The target is a type 1 fimbrial protein from an unclassified Acinetobacter.

Target sequence: MAQNIAFKGIHLSPISATDLDESDKTLLINKATGASVKHPVFIQISTPGGWNIVDLSAPWDTQARSIVYGTSNVARVGFRVSYFSKTGIVDAQDATARVNYTLHYN

Starting minibinder sequence: MKALLRLSASVEPDDDGHPTFLLEIEFDEDGDPVEHFTVDFELEISEAGGRPVITVKRAEARAVRR

Folding the sequences together gives this model.
């Protein structure tokens, strides 16, 4: 018999403090070699549909969470990946992002 | 404590064409525990239909195991 563990969801956090923008903790800094020097994009993670942008510095209790769905033994969770421009100009460029996902149980 | 049996990930466009990273987590009573994983996104910003669009070229999930 499986132990009675209630999976609650996923907490997102930066792998390093230097992955996040200094003032806006929804923005992941683009560290790709091919990033634009003049007009770098930032990467944002949000709930499906883009309704709630995830503050990556927020603790589990206050962070926006994606809905968990699926069956009793299989959970599914989705996250939208998008870009942001501080300069309002977006040119073609490479981008990278890395995010830590922590599983939370009851 | 229930242990993680299987972790898989995929990327699919949503209704607006934005990439969505989807996680599927299967639980088992006898597996090794995994409490977190990291995802590295390799992305490209390009132009389609006269505006910038983001494409996920690759997303890799790495579970931390004891």
């Amino acid at each position: 018999m499986a132990q009675n563990i209630a999976f609650k969801g996923i907490h997102l956090s930066p792998i390093s403090a230097t992955d996040l923008d200094e003032s806006d903790k929804t923005l992941l800094i683009n560290k790709a070699t091919g990033a634009s020097v003049k007009h770098p994009v930032f990467i944002q993670i949000s709930t499906p549909g883009g309704w709630n942008i995830v503050d990556l510095s927020a603790p589990w209790d206050t962070q926006a969470r994606s809905i968990v769905y699926g069956t009793s033994n299989v959970a599914r969770v989705g996250f939208r990946v998008s870009y942001f421009s501080k300069t309002g100009i977006v040119d073609a460029q490479d981008a990278t992002a890395r995010v830590n996902y922590t599983l939370h149980y009851n | 404590m229930k242990a993680l049996l299987r972790l898989s990930a995929s990327v699919e466009p949503d209704d607006d064409g934005h990439p969505t990273f989807l996680l599927e987590i299967e639980f088992d009573e006898d597996g090794d525990p995994v409490e977190h994983f990291t995802v590295d996104f390799e992305l490209e910003i390009s132009e389609a239909g006269g505006r910038p669009v983001i494409t996920v070229k690759r997303a890799e999930a790495r579970a931390v195991r004891r």

All structures and binding outcomes here are computed predictions, not experimental measurements.

Problem: How does the starting binder fare with leucine in place of Glu29 and glutamine in place of Thr38?

Solution: Computed binding goes down, and the starting design stays. Loop residue Glu29 had no lasting contact, while Thr38, in the third strand, lay against target Ile15. The new design cannot be placed reliably on the target, so contacts cannot assign the blame.

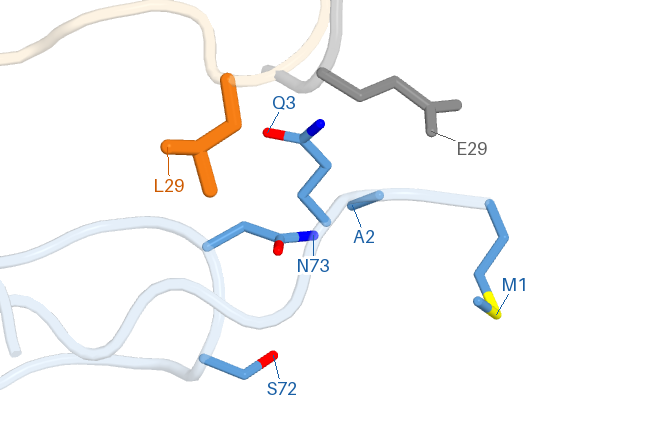
Leucine (orange) in place of Glu29 (gray), overlaid on the earlier pose near target Ser72 and Asn73 (blue). In every panel, a dashed line is a polar contact in that particular model; only those that persist from model to model count as bonds in the text.

Problem: What happens with glutamine in place of both Ile25 and Ile45, methionine in place of Phe27 and phenylalanine in place of Glu29?

Solution: This design is far inferior by the score and is dropped. No dependable bound structure emerges. Binder Ile25 had touched target Phe7 and Leu103, and binder Ile45 had met target Val41, Tyr83 and Gln93. Polar glutamine probably suits these largely hydrophobic sites poorly, though the other swaps may contribute.

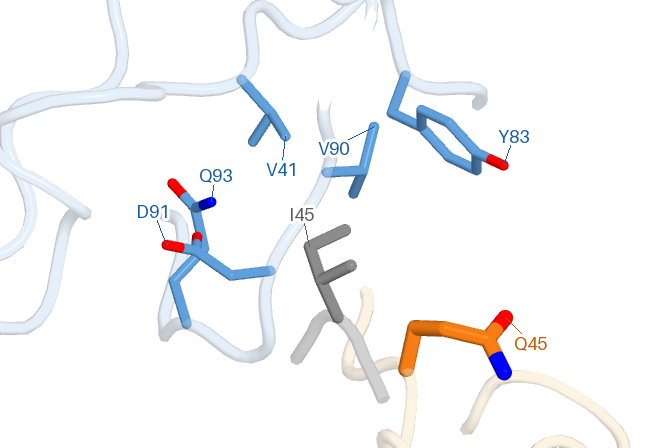
Glutamine in place of Ile45, overlaid on the earlier pose near target Val41, Tyr83 and Val90.

Problem: What about isoleucine in place of Phe27, threonine in place of Leu43, and arginine in place of both Glu44 and Lys57?

Solution: Computed binding goes up, making this the best design so far. The binder shifts: the backbone at position 27, in its second strand, pairs with target Ala75 instead of Asn73, and the side chain keeps target Phe7 while trading Tyr105 for Leu103. In the third strand, Thr43 gives up leucine's hydrophobic contacts but hydrogen-bonds to target Tyr83.

Binder Glu44 had faced a like charge in target Asp94, whereas both new arginines form salt bridges with it. Target Arg80 now pairs with binder Glu12 instead of Asp14 and Asp16. Relieving the repulsion plausibly helps, but no swap is tested alone.

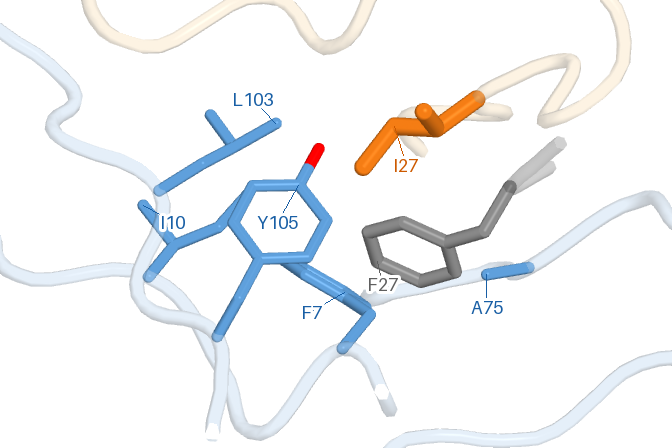
Isoleucine in place of Phe27, with the old binder overlaid on the new pose, near target Phe7, Ala75 and Leu103.

Problem: What follows from tryptophan in place of Val39 and threonine in place of Ser46?

Solution: By the model, the design is far less likely to bind, and it is discarded. In the third strand, Val39 had rested on target Tyr101, while Ser46 only grazed target Ala92. Tryptophan may be too bulky here, but there is no trustworthy pose to confirm it.

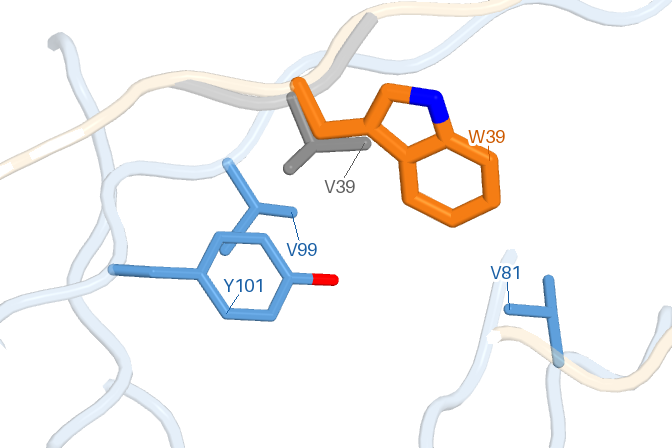
Tryptophan in place of Val39, near target Val81, Val99 and Tyr101.

Problem: How do tyrosine in place of Phe37 and arginine in place of Thr38 affect the design?

Solution: The pair is expected to help and is carried forward. Binder Tyr37 keeps the backbone hydrogen bond to target Tyr101 and the packing against Leu103, though it no longer packs against Tyr101. Binder position 38 moves from target Asn100 to Ile15, perhaps because arginine's long stem can cover a hydrophobic neighbour. Either swap could supply the gain.

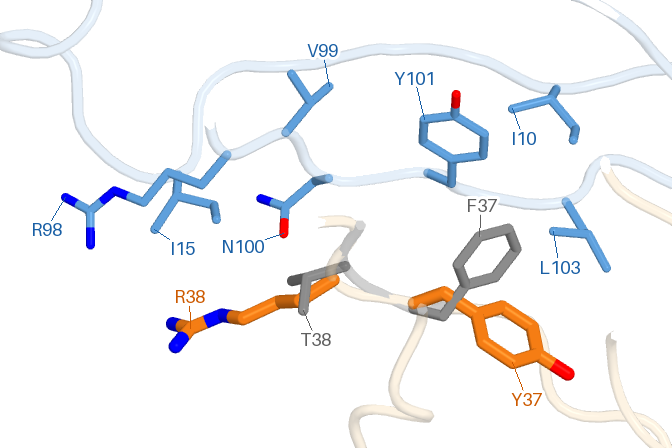
Tyrosine in place of Phe37 and arginine in place of Thr38, near target Ile15, Tyr101 and Leu103.

Problem: What comes of alanine in place of Val34 and leucine in place of Ile54?

Solution: The result is superior by the score, and both swaps stay. Loop position 34 still just brushes target Leu103, and position 54, in the fourth strand, still meets target Tyr83, so these contacts do not explain it. Elsewhere, binder Glu29 and Pro33 gain packing against target Ala75 and Leu103 respectively, suggesting a better-seated loop.

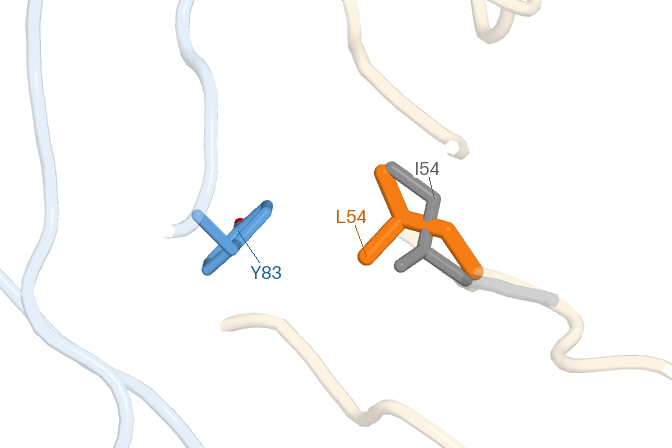
Leucine in place of Ile54, beside target Tyr83.

Problem: How does this binder respond to leucine in place of Glu29 and arginine in place of Glu35?

Solution: It is more likely to bind, by the model, and becomes the best design so far. Both loop positions keep their backbone hydrogen bonds. Leu29 adds contacts with target Phe7 and Tyr105, rings that suit a hydrophobic partner, and Arg35 adds packing against target Thr102. Leucine's earlier loss came with a different companion swap, and before the shift that seems to have brought this patch within reach.

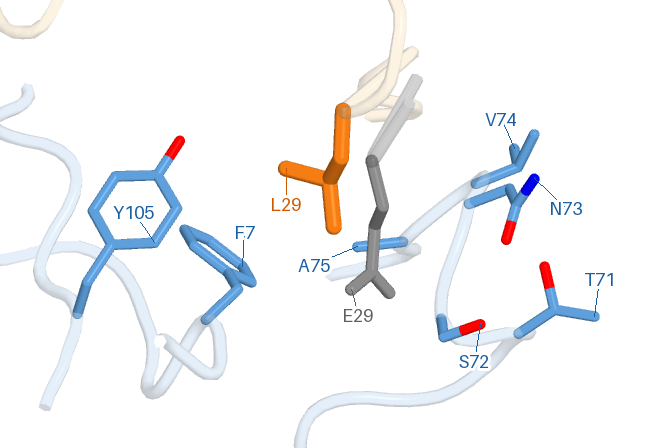
Leucine in place of Glu29, near target Phe7, Asn73, Ala75 and Tyr105.

Problem: What is the effect of glutamate in place of Asp14, methionine in place of Phe21, asparagine in place of Asp28 and histidine in place of Tyr37?

Solution: Together they are expected to hurt, and none is kept. Binder position 14 lets go of target Trp51, Met21 loses target Tyr83, and His37 loses target Leu103, while Asn28 stays marginal. The backbone bonds at 21 and 37 survive, so thinner side-chain packing is a likely cause.

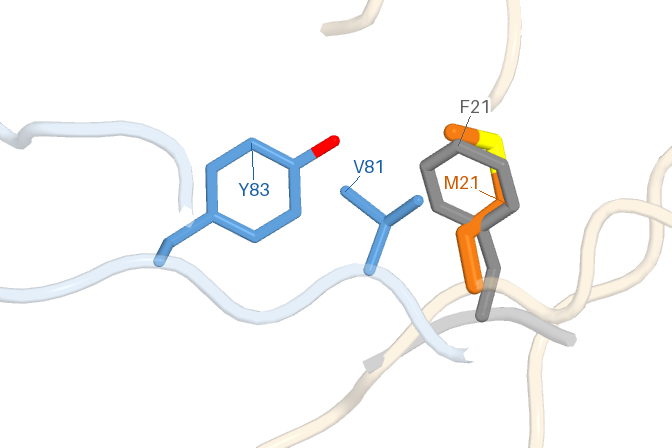
Methionine in place of Phe21, near target Val81 and Tyr83.

Problem: What does leucine in place of both Phe21 and Val39 do?

Solution: Computed binding is about level, so the best design so far stands. Binder Leu21 keeps target Val81 but loses Tyr83, while binder Leu39 adds packing against target Val99. The effects may cancel or may both be small. Unlike the design with tryptophan at 39, this one holds its place on the target.

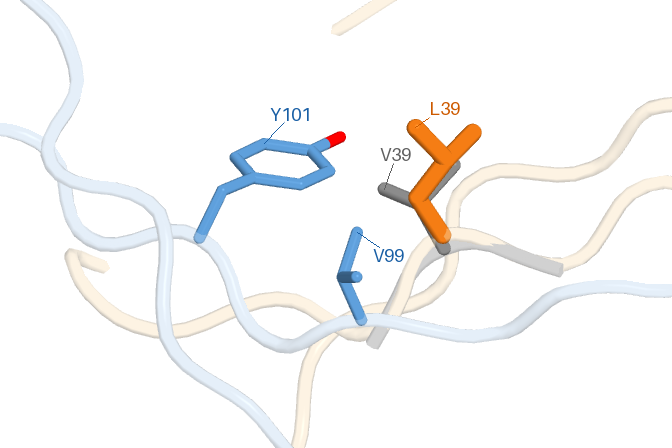
Leucine in place of Val39, near target Val99 and Tyr101.

Problem: How does the design fare with leucine in place of Asp14, tryptophan in place of Ile25, glutamine in place of Arg38 and aspartate in place of Thr43?

Solution: It is inferior by the score and is set aside. Leu14 loses target Trp51, and Trp25, despite its size, loses target Phe79. Asp43 still bonds to target Tyr83 but lacks threonine's side-chain bond to the backbone of target Ala95. Gln38 removes a like-charge approach to target Arg98, apparently too little to compensate.

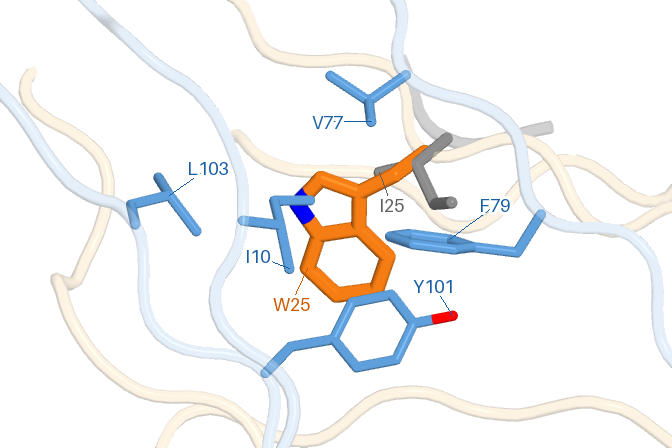
Tryptophan in place of Ile25, near target Ile10, Phe79 and Tyr101.

Problem: What happens with lysine in place of His36 and leucine in place of Ile45?

Solution: The model finds binding about as likely as before, and neither swap is adopted. Lys36 exchanges a hydrogen bond with target Thr102 for contact with target Asn100. Leu45 loses target Val90 but keeps Val41 and Tyr83, suggesting that this site accepts a similar hydrophobic side chain.

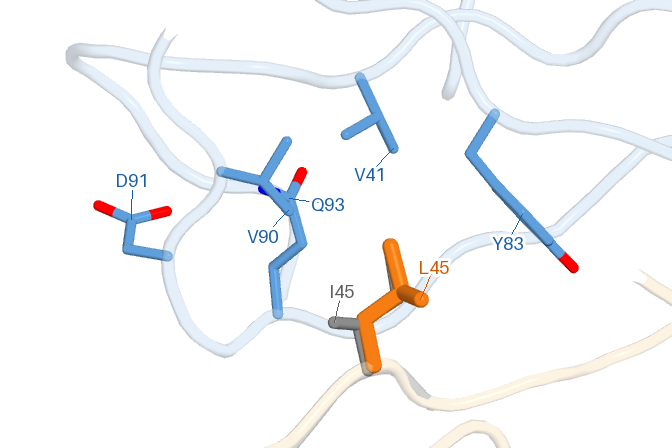
Leucine in place of Ile45, near target Val41, Tyr83 and Val90.

Problem: What about leucine in place of Glu12 and tyrosine in place of Arg35?

Solution: By the score it is roughly a tie, and the best design so far remains. Leu12, in the first strand, cannot form a salt bridge with target Arg80, but binder Asp15 takes over that role. Tyr35 leans on target Tyr105 instead of Thr102. These replacement contacts may offset the losses.

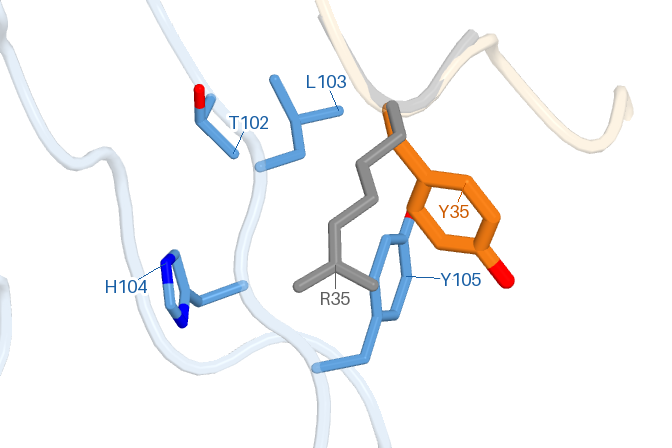
Tyrosine in place of Arg35, near target Thr102, Leu103 and Tyr105.

Problem: What results from serine in place of Glu42 and phenylalanine in place of Thr43?

Solution: Computed binding hardly moves, and the swaps are left behind. Ser42 still touches target Thr96. Phe43 forfeits threonine's side-chain hydrogen bonds but lies against target Ile43, Tyr83 and Ala95, so hydrophobic packing seems able to stand in for polar bonding here.

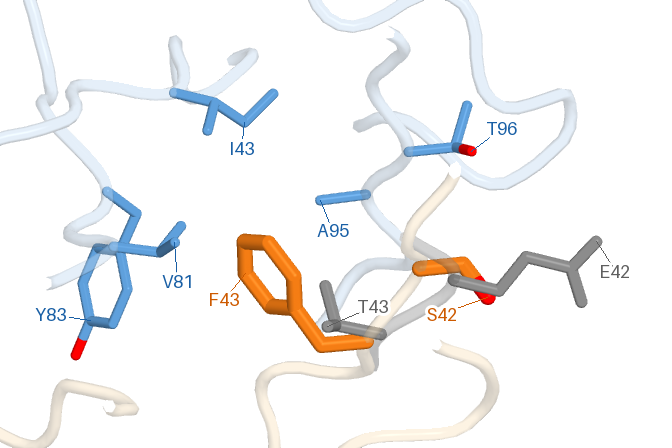
Phenylalanine in place of Thr43 and serine in place of Glu42, near target Ile43, Tyr83, Ala95 and Thr96.

Problem: How do serine in place of Asp30 and glycine in place of Phe41 fare?

Solution: They are expected to hurt greatly and are dropped. No reliable complex is predicted. Asp30 had hydrogen-bonded to target Asn73, and Phe41 had covered target Val81 and Ala97. Glycine removes that packing and tends to destabilize strands, making it the likelier culprit, though it is not tested alone.

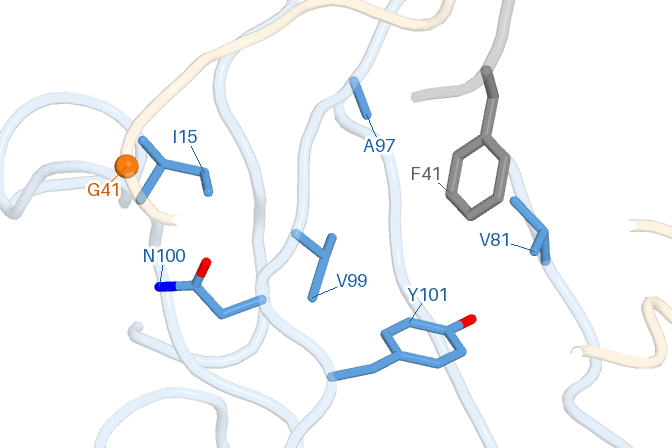
Glycine in place of Phe41, overlaid on the earlier pose near target Val81, Ala97 and Val99.

Problem: What follows from asparagine in place of Arg35 and isoleucine in place of Leu54?

Solution: Computed binding goes down, so arginine and leucine stay. The shorter Asn35 keeps its backbone bond to target Leu103 but loses target Thr102, which may account for some of the drop. Ile54 still meets target Tyr83, so contacts reveal little about its part.

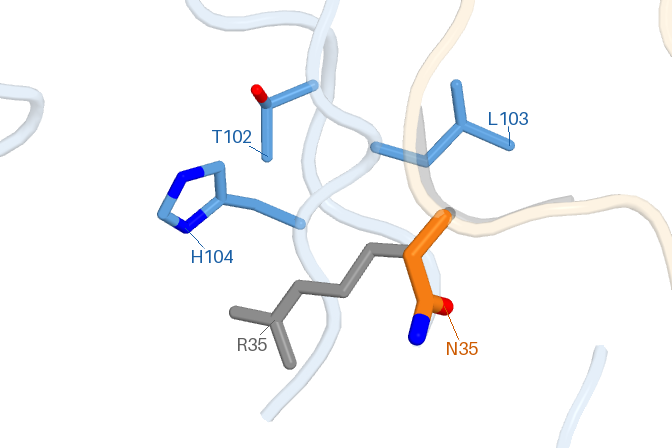
Asparagine in place of Arg35, near target Thr102, Leu103 and His104.

Problem: What is the effect of lysine in place of Glu26 and asparagine in place of Asp30?

Solution: The pair is expected to make little difference and is not kept. Lys26 still contacts target Val74 and Arg76, despite sharing the arginine's charge. Asn30 preserves the hydrogen bond to target Asn73. Neither binder position appears to need a negative charge.

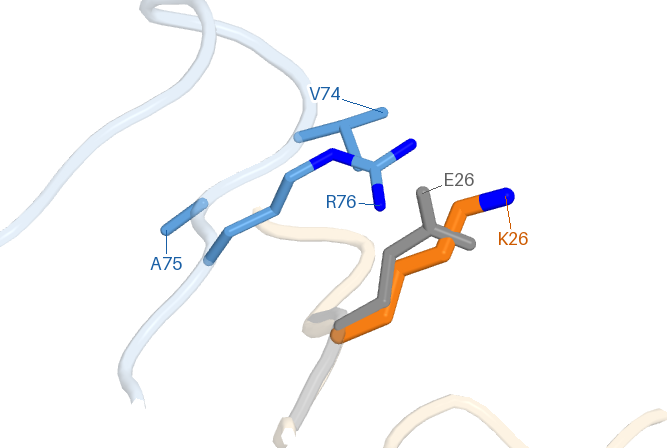
Lysine in place of Glu26, near target Val74, Ala75 and Arg76.

Problem: What comes of tryptophan in place of Leu29 and phenylalanine in place of Tyr37?

Solution: The design is much less likely to bind, by the model, and is discarded. Trp29 keeps leucine's packing partners and adds target Val74, but loses the backbone bond to target Asn73. Binder Asp30 also leaves Asn73, and binder Pro33 moves from target Leu103 to Tyr105. Since Phe37 keeps tyrosine's contacts, distortion of the loop by the large ring is the likelier explanation.

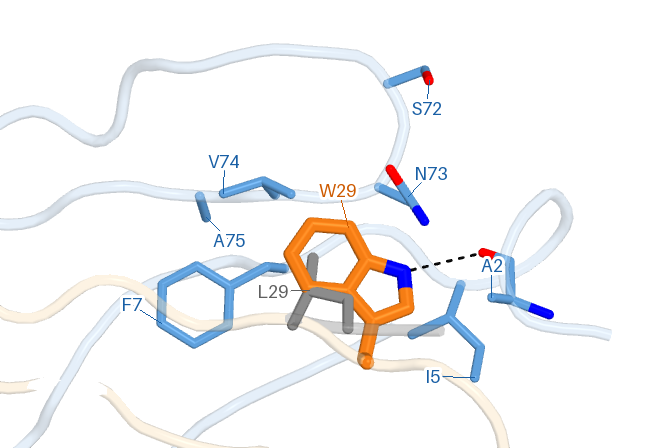
Tryptophan in place of Leu29, near target Phe7, Asn73, Val74 and Ala75.

The best design overall is the one that gains Leu29 and Arg35, and it is far superior to the start by the score. It also carries Ile27, Ala34, Tyr37, Arg38, Thr43, Arg44, Leu54 and Arg57, and its interface is predicted with confidence.

Final sequence: MKALLRLSASVEPDDDGHPTFLLEIEIDLDGDPARHYRVDFETRISEAGGRPVLTVRRAEARAVRR

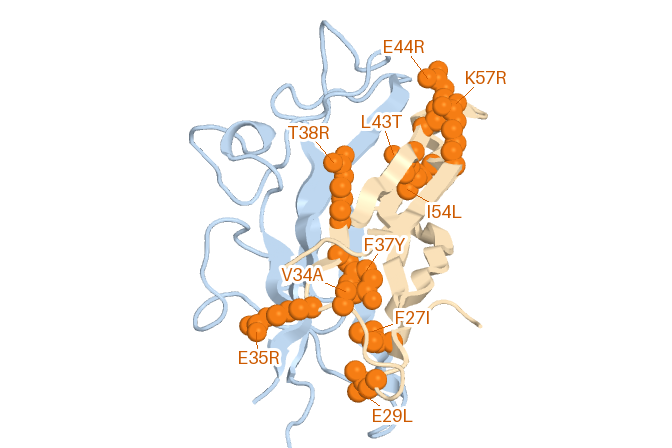
The whole final complex, with the target pale blue, the binder pale orange and side chains that differ from the start as orange spheres.

The predictions favor a binder whose second and third strands, with their connecting loop, pair backbone to backbone with target Asn73 to Val81 and Gln93 to Leu103. Hydrophobic side chains line this pairing: on the binder, isoleucine at 25 and 27, leucine at 29, valine or leucine at 39, phenylalanine at 41, and isoleucine or leucine at 45. Binder position 21 accepts phenylalanine or leucine, 43 accepts threonine or phenylalanine, and 37 does well with tyrosine against target Leu103. Among polar contacts, the predictions favor binder arginines at 44 and 57 facing target Asp94, an acidic partner for target Arg80, and a loop that stays hydrogen-bonded to target Asn73.

Because the swaps come in groups, these preferences are inferences. With that caution, the predictions argue against tryptophan at binder positions 25, 29 or 39, glutamine at 25 or 45, glycine at 41, and a negative charge beside target Asp94.